# Designing a minibinder for the antirestriction protein ArdR

The target is the antirestriction protein ArdR, from Gammaproteobacteria.

Target sequence: MTILKIAAKWRSEHPEHVAFGVVLIWNDKAYAWKNVLRNPEHEQPGAIAVDVDGHVFIAEGGNDYDGAKCWVAKN

Starting binder sequence: GEEEEKLIEEIIALLKAYDPAQKFTAEDLKKLYKEDKEAFLRFVKRLLDRIADDLKNGDYVPEGSEAIYKRLKELYERLKAQ

Computed backbone of the complex, before any changes:
Amino acid sequence: MTILKIAAKWRSEHPEHVAFGVVLIWNDKAYAWKNVLRNPEHEQPGAIAVDVDGHVFIAEGGNDYDGAKCWVAKN
Amino acid sequence: GEEEEKLIEEIIALLKAYDPAQKFTAEDLKKLYKEDKEAFLRFVKRLLDRIADDLKNGDYVPEGSEAIYKRLKELYERLKAQ
Repeated sequence: MTILKIAAKWRSEHPEHVAFGVVLIWNDKAYAWKNVLRNPEHEQPGAIAVDVDGHVFIAEGGNDYDGAKCWVAKN
Repeated sequence: GEEEEKLIEEIIALLKAYDPAQKFTAEDLKKLYKEDKEAFLRFVKRLLDRIADDLKNGDYVPEGSEAIYKRLKELYERLKAQ
């Protein structure tokens, strides 16, 4: 299942969160939702965020213990 | 010691209860503690900060997350003080 389909599936299961925010994905599983894209240091490098418009961001930099340094747009 | 080991095991259980999709297994985390206690503490602190932020901002959280946060923070501070 694609990253966009994973995010859409999660939102379909959580109606309060369908219209905004970002779905966080790790190993092809949605694991969190944030009201706005923020705090890359809270996520492991390689975590994916998908917004309501299908923009994809990846947490980059840092390390697995301290978290990532930034969110980088990929599309 | 035995008390320290029990603290670590409970911390790991709480981490996995909050985020079962996280990269590290329980065995990975036990090994991390033995090899680099400071890195283990940084990893736990990062999740503590994430839980606190999730609760503050009304992000999606698993049921019971406030209790997980309070207990994890207590255990973290006890382990850090050793």

All structures and binding effects here come from computation, not from measurement.

## Helix 1 and the surface near target K34

After I11V, does the binder hold the target more or less avidly?

Result: Apparently neither; predicted binding looks unchanged. Position 11 lies in the binder's helix 1, where neither isoleucine nor the smaller valine keeps a steady contact with ArdR. Binder R50 slips off target Y31 at no evident cost. The starting design remains the incumbent, the best design so far, on which each new variant is built.

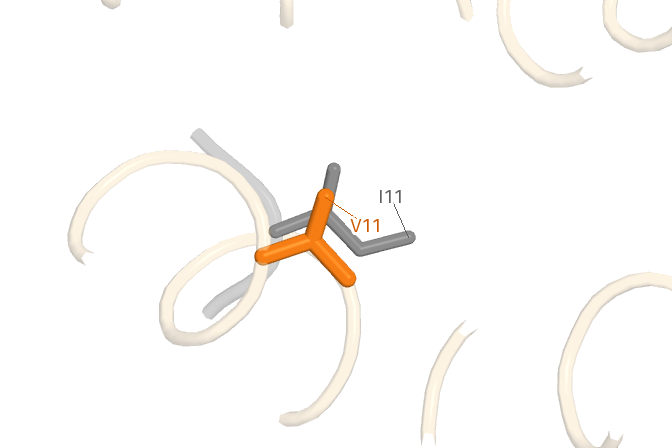
I11V, with the old side chain gray and the new one orange; target residues, blue in close-ups, are too distant to appear here. Here and below, any dashes link polar atoms that lie close in one sampled model; the text goes by what most predictions agree on, which may be fewer bonds.

Does D54F improve binding to the target?

Result: No, it is predicted to be roughly neutral. In helix 3, binder D54 forms a salt bridge with target K34. Phenylalanine instead rests against target A32 and K34, and binder D59 also loses its bridge to that lysine. The new nonpolar contact may just offset the lost charge pairing. The incumbent keeps D54.

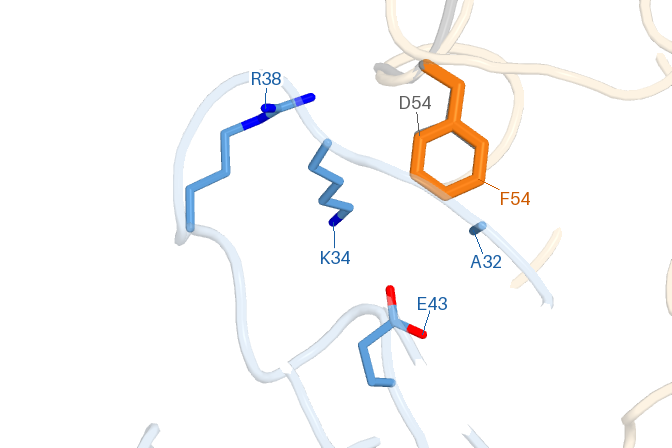
D54F beside target A32, K34, R38 and E43.

Does E4A make this binder stickier to the target?

Result: Yes, stickier in the prediction. Neither residue at this helix 1 position has a lasting contact with ArdR, so the contacts do not explain the gain. Alanine favors helices and might steady the binder's own fold. E4A is carried forward.

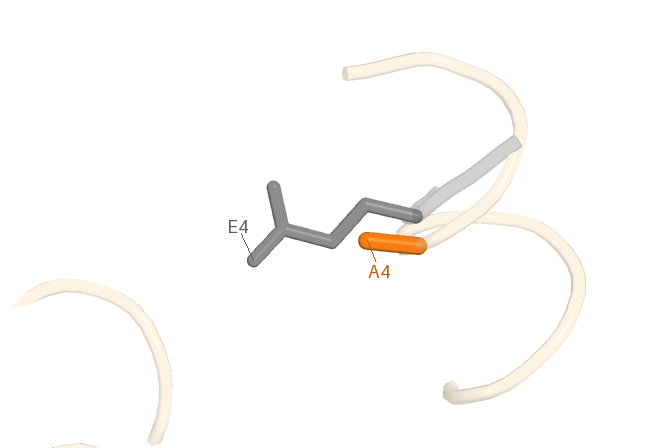
E4A, with no target residue near enough to draw.

## The binder's loops and the middle of helix 3

After D19N, A21P and Y60F together, does the binder bind more or less avidly?

Result: More avidly, the prediction suggests. All three edits sit in binder loops. Position 19 only grazes target Y31 before and after. Proline at 21 keeps alanine's contacts with target W26 and Y31, adds Q44, and may stiffen the loop. F60, like the tyrosine it replaces, nestles among target W10, H14, H17 and W33, with a backbone-to-backbone hydrogen bond to W33. No single edit can take the credit, and all three enter the incumbent.

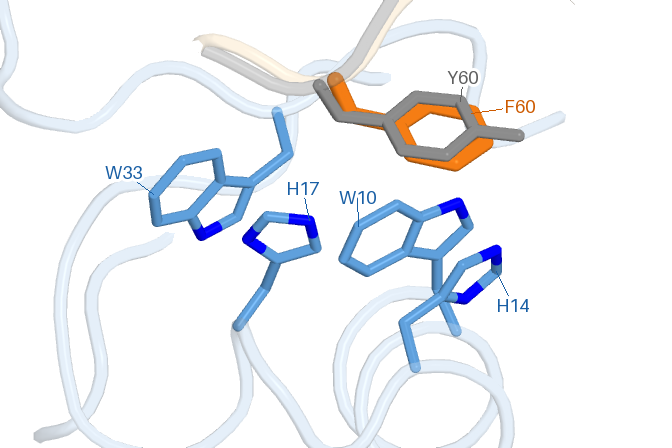
Y60F among target W10, H14, H17 and W33.

Does R46Y improve binding?

Result: No, it makes predicted binding worse. From helix 3, binder R46 hydrogen-bonds to the backbone of target H42, D64 and Y65. Tyrosine lies against target E41, H42, E43, D66 and G67 and bonds to the backbone of Q44, but gives up the arginine's hydrogen bonds. A long, positive side chain with several donors probably suits this acidic region better than a neutral ring. R46 stays.

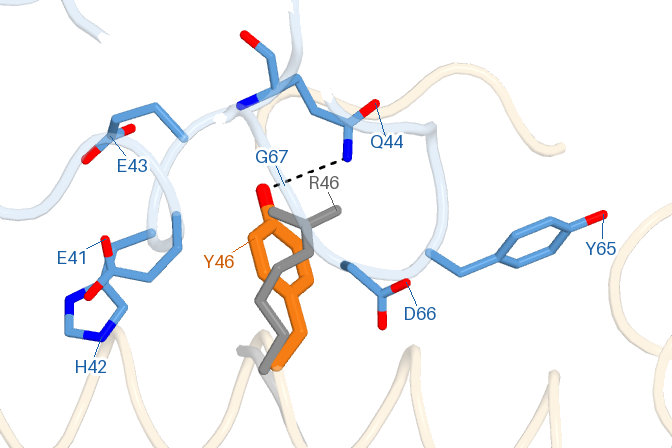
R46Y with target E41, H42, E43, Q44, Y65, D66 and G67.

Does Q22V make the binder stickier?

Result: No, it is modelled as about equally sticky. Binder loop residue Q22 merely brushes target W26 and Q44, and valine brushes only W26. There seems to be little here to lose, and the incumbent stands.

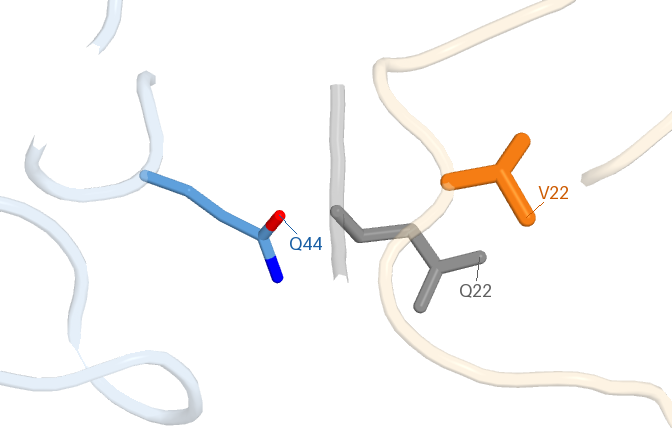
Q22V near target Q44.

After F60I, is the target bound more or less avidly?

Result: Less avidly, by the computation. Isoleucine still meets target W10, H17 and W33, but it loses both the contact with H14 and the backbone hydrogen bond to W33. Its side chain branches close to the main chain and may seat the loop poorly against the target's strand. Being hydrophobic is apparently not enough here, and F60 is retained.

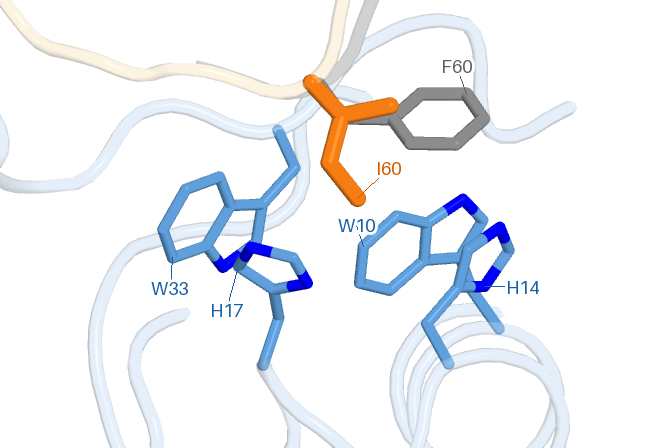
F60I with target W10, H14, H17 and W33.

Does N19I improve binding to ArdR?

Result: No, the computed effect is roughly neutral. Isoleucine turns a glancing touch on target Y31 into real packing. Nearby contacts shift both ways: binder K23 gains a hydrogen bond to target Q44, for example, while binder R46 loses one to the backbone of target H42. These changes may cancel. The incumbent keeps N19.

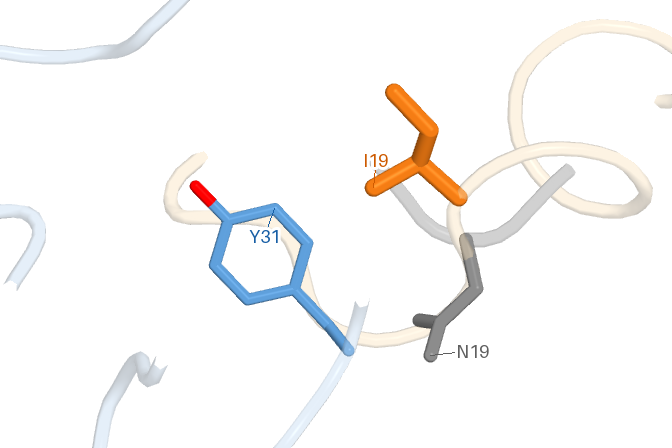
N19I next to target Y31.

Do P21A, L47M and F60Y together make the binder stickier?

Result: No, about equally sticky in the model. Alanine at 21 keeps target Y31 but lets go of W26 and Q44. Methionine at 47, in helix 3, just reaches target H42, whereas leucine has no steady contact. Y60 reproduces the contacts of F60. Two earlier edits are undone here without a clear penalty, which cautions against crediting either with the earlier gain, although L47M could mask a loss. The incumbent is unchanged.

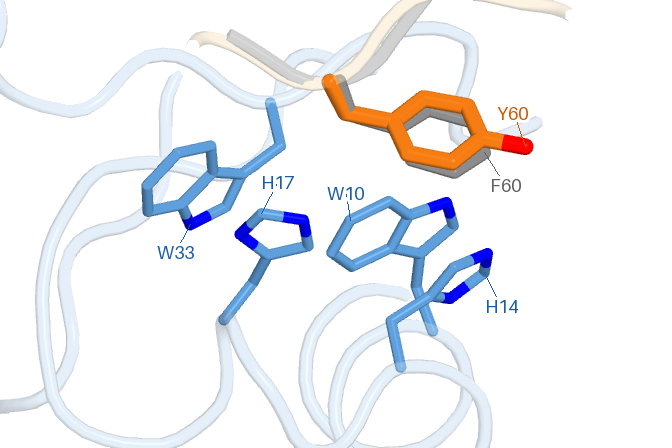
F60Y surrounded by target W10, H14, H17 and W33.

After F24W, does the binder bind more or less avidly?

Result: Neither, it seems; modelled binding holds level. Binder loop residue F24 lies against target D64 and Y65, whereas tryptophan only skims those residues and Q44. The larger ring system brings no closer fit, and F24 stays.

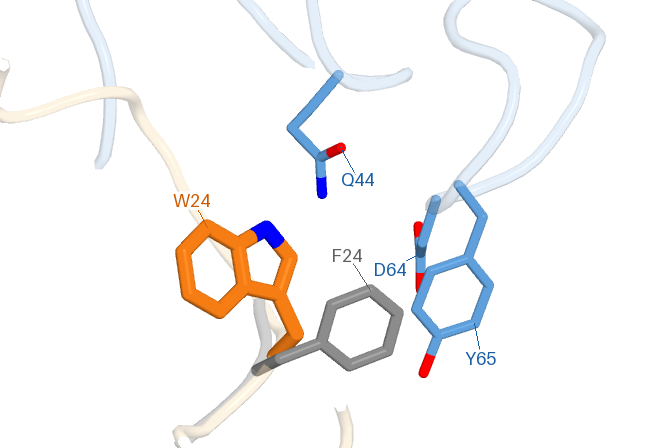
F24W beside target Q44, D64 and Y65.

## Around target K34, E43 and Q44

Do P21E, R50L and D59Y together improve binding?

Result: No, they make predicted binding far worse. The variant cannot be placed on ArdR with any confidence, so its contacts are unknown. In the incumbent, binder P21 touches target W26, Y31 and Q44, and binder R50 pairs with target E43. Binder loop residue D59 forms salt bridges with target K34 and R38 and bonds to the backbone of N35. Removing these charged partners while putting an acid beside aromatic rings could plausibly undo the interface, but the blame cannot be divided. None of the edits is kept.

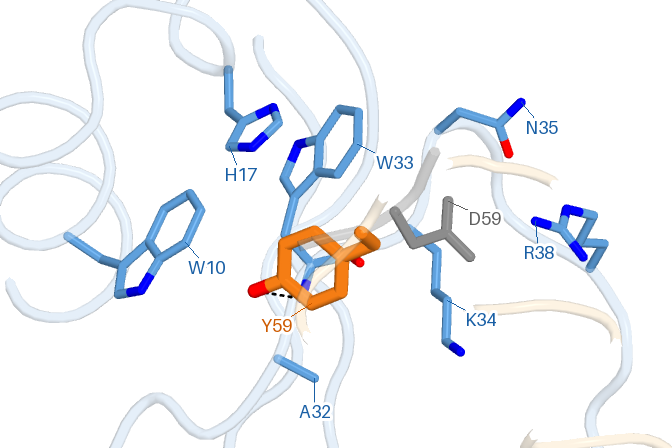
D59Y with target residues including W33, K34, N35 and R38.

Does Q22I make this binder stickier?

Result: No, it is predicted to be about as sticky. Glutamine's faint contacts with target W26 and Q44 disappear, and isoleucine makes no stable ones of its own. Together with Q22V, this suggests that side chain 22 contributes little. The incumbent keeps Q22.

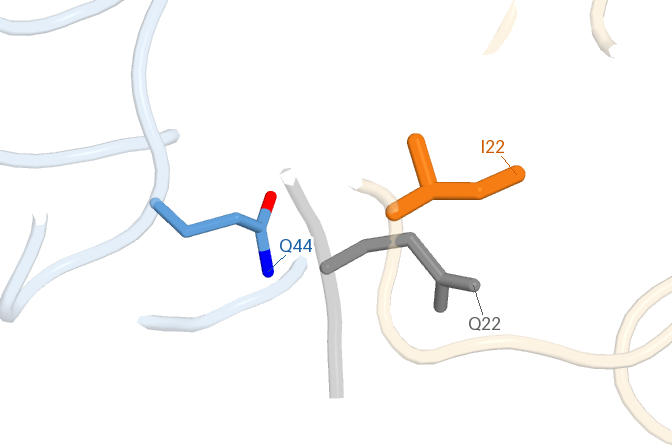
Q22I near target Q44.

After R42N, R50K and F60E, is ArdR bound more or less avidly?

Result: Apparently neither; computed binding is much the same. In helix 3, N42 loses arginine's salt bridge to target D66, while K50 preserves the bridge to target E43. E60 loses target H14 but still touches W10, H17 and W33, adds a hydrogen bond to H17, and keeps the backbone bond to W33. Binder D54 also gains a bridge to target R38.

Tyrosine, phenylalanine and glutamate at 60 all keep the backbone bond that isoleucine loses, so that bond may matter more than an aromatic ring. The accompanying edits leave this uncertain. The incumbent stands.

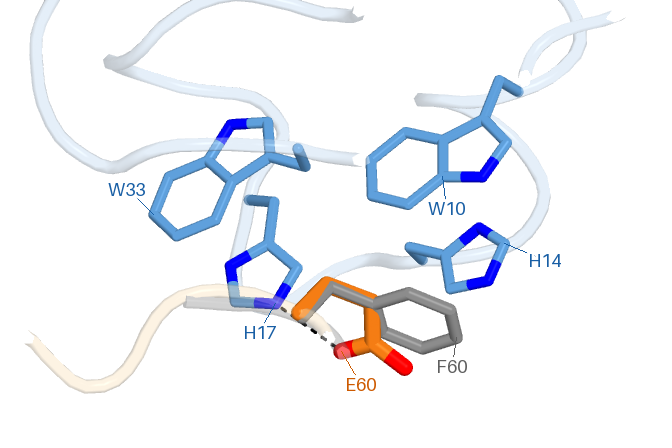
F60E among target W10, H14, H17 and W33.

Does F43Y improve binding to the target?

Result: Yes, according to the prediction. Both rings at this helix 3 position only lightly touch target D64 and Y65. The added hydroxyl might suit that polar edge, but no new hydrogen bond appears, and the contacts leave the gain unexplained. F43Y joins the incumbent.

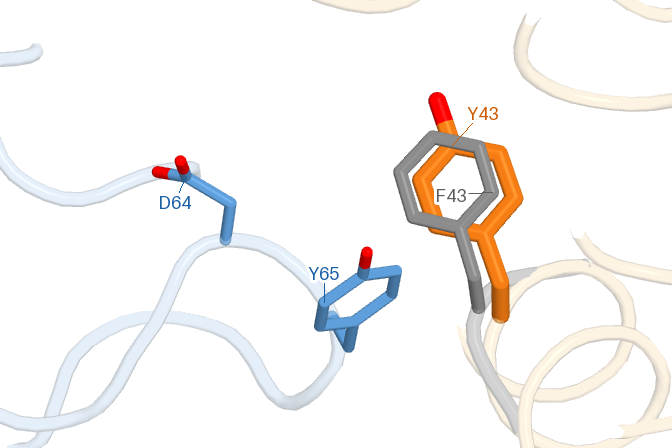
F43Y beside target D64 and Y65.

Do Q22H, K23Y and R50V together make the binder stickier?

Result: No, the expected stickiness is about equal. H22 grazes target Q44, as glutamine does. Y23 rests on Q44 in place of lysine's contact with target W26 and salt bridge to D64. V50 keeps touching target H42 and loses the bridge to E43, but it also removes a positive charge from beside target K34. Relief of that repulsion may balance the lost attractions. These edits are not carried forward.

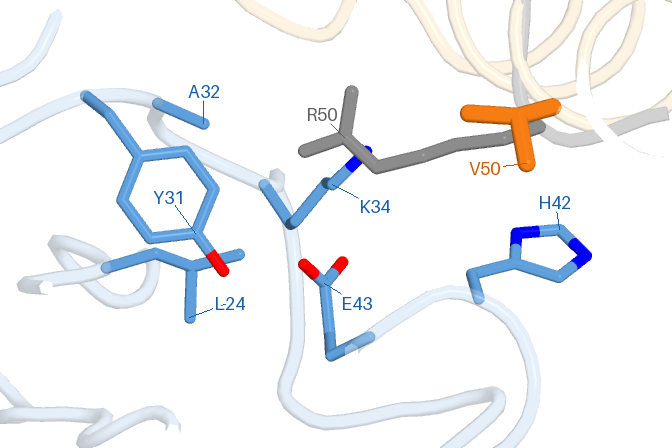
R50V with target L24, Y31, A32, K34, H42 and E43.

After R50N alone, does the binder bind more or less avidly?

Result: More avidly, the model indicates. Binder R50 pairs with target E43 but sits close to the like charge of target K34. Asparagine hydrogen-bonds to both, and to the backbone of target H42, while staying in contact with that histidine.

A neutral amide can both donate and accept hydrogen bonds, which probably suits a spot between opposite charges. Lysine retains the repulsion, and valine and leucine side chains cannot make these bonds, though each of those appears only alongside other edits. R50N enters the incumbent.

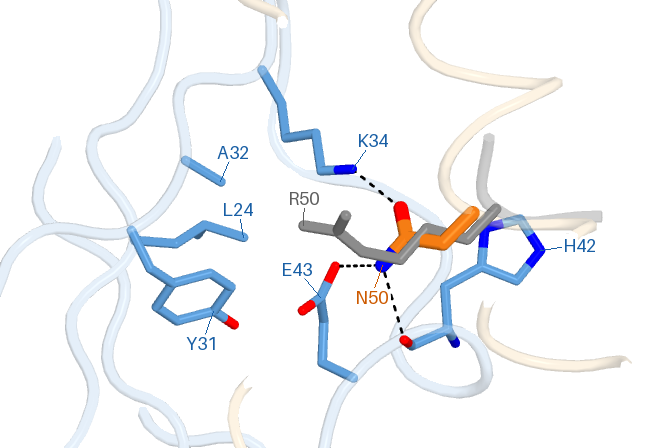
R50N with target L24, Y31, A32, K34, H42 and E43.

## The target loop at D64 and Y65

Does K23P improve binding?

Result: No, it is roughly neutral in the computation. Binder K23 leans on target W26 and forms a salt bridge with D64. Proline gives up both interactions but sits against target Q44 and D64. As the variant containing K23Y also suggests, this bridge seems dispensable. The incumbent keeps K23.

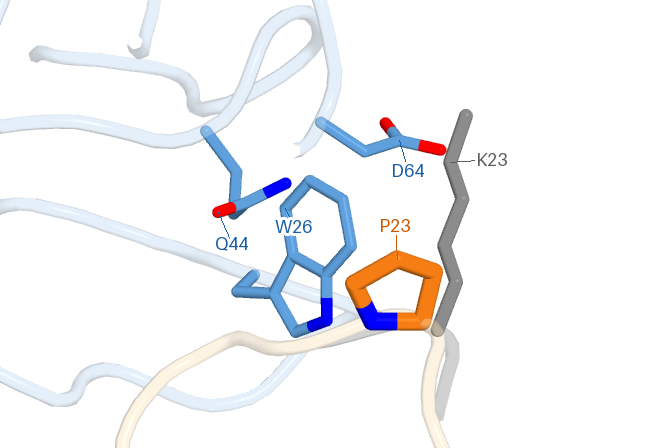
K23P near target W26, Q44 and D64.

Does A39K make the binder stickier to ArdR?

Result: No, about equally sticky by prediction. Alanine and lysine at this helix 3 position both touch target Y65, and the added charge finds no salt-bridge partner on the target. Binder P21 and K23 pick up contact with target Q44 without evident benefit. A39 stays.

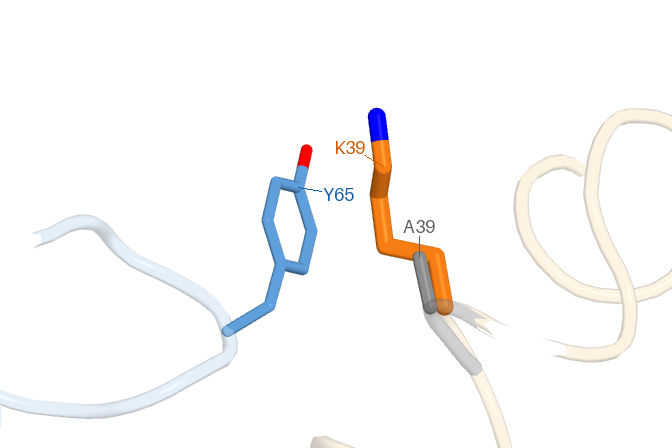
A39K next to target Y65.

## The whole interface

The best design overall is the incumbent carrying E4A, D19N, A21P, F43Y, R50N and Y60F. Its predicted binding is far better than that of the starting design, and its interface is modelled with confidence.

Final binder sequence: GEEAEKLIEEIIALLKAYNPPQKFTAEDLKKLYKEDKEAFLRYVKRLLDNIADDLKNGDFVPEGSEAIYKRLKELYERLKAQ

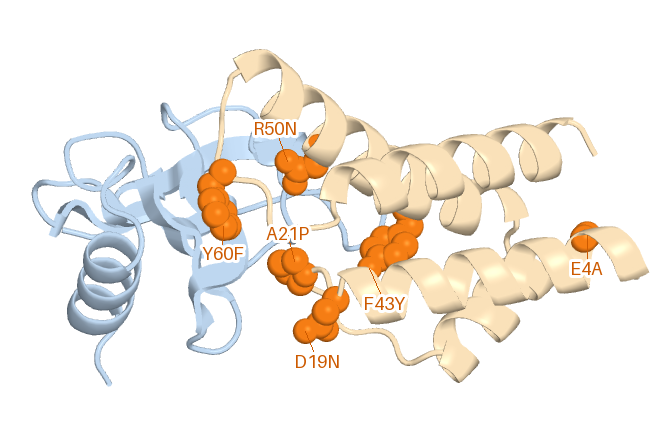
The final complex, with the target pale blue, the binder pale orange, and side chains that differ from the start as orange spheres.

The predictions favor a binder whose helix 3 matches ArdR's polar surface. Position 46 is best left as arginine, reaching the target backbone in an acidic region. Position 50 favors a neutral hydrogen-bonding side chain, asparagine, between target K34 and E43. Binder acids D53, D54 and D59 pair with target K34 and R38, although position 54 also tolerates phenylalanine.

On one flank, binder position 60 favors a residue that fits against target W10, H17 and W33 while preserving the backbone bond to W33, as phenylalanine and tyrosine do. On the other, binder P21 covers target W26 and Y31, and binder F24, L32, A39 and Y43 supply largely nonpolar surface around target Y65. Tyrosine at 43 and alanine at 4 are favored for reasons the contacts do not reveal, while binder positions 11, 19, 22, 23 and 39 accept other side chains with little predicted change.

The predictions argue against tyrosine at 46, isoleucine at 60, and above all the combination of P21E, R50L and D59Y. On this target they favor well-placed hydrogen bonds and compatible charges over added hydrophobic bulk.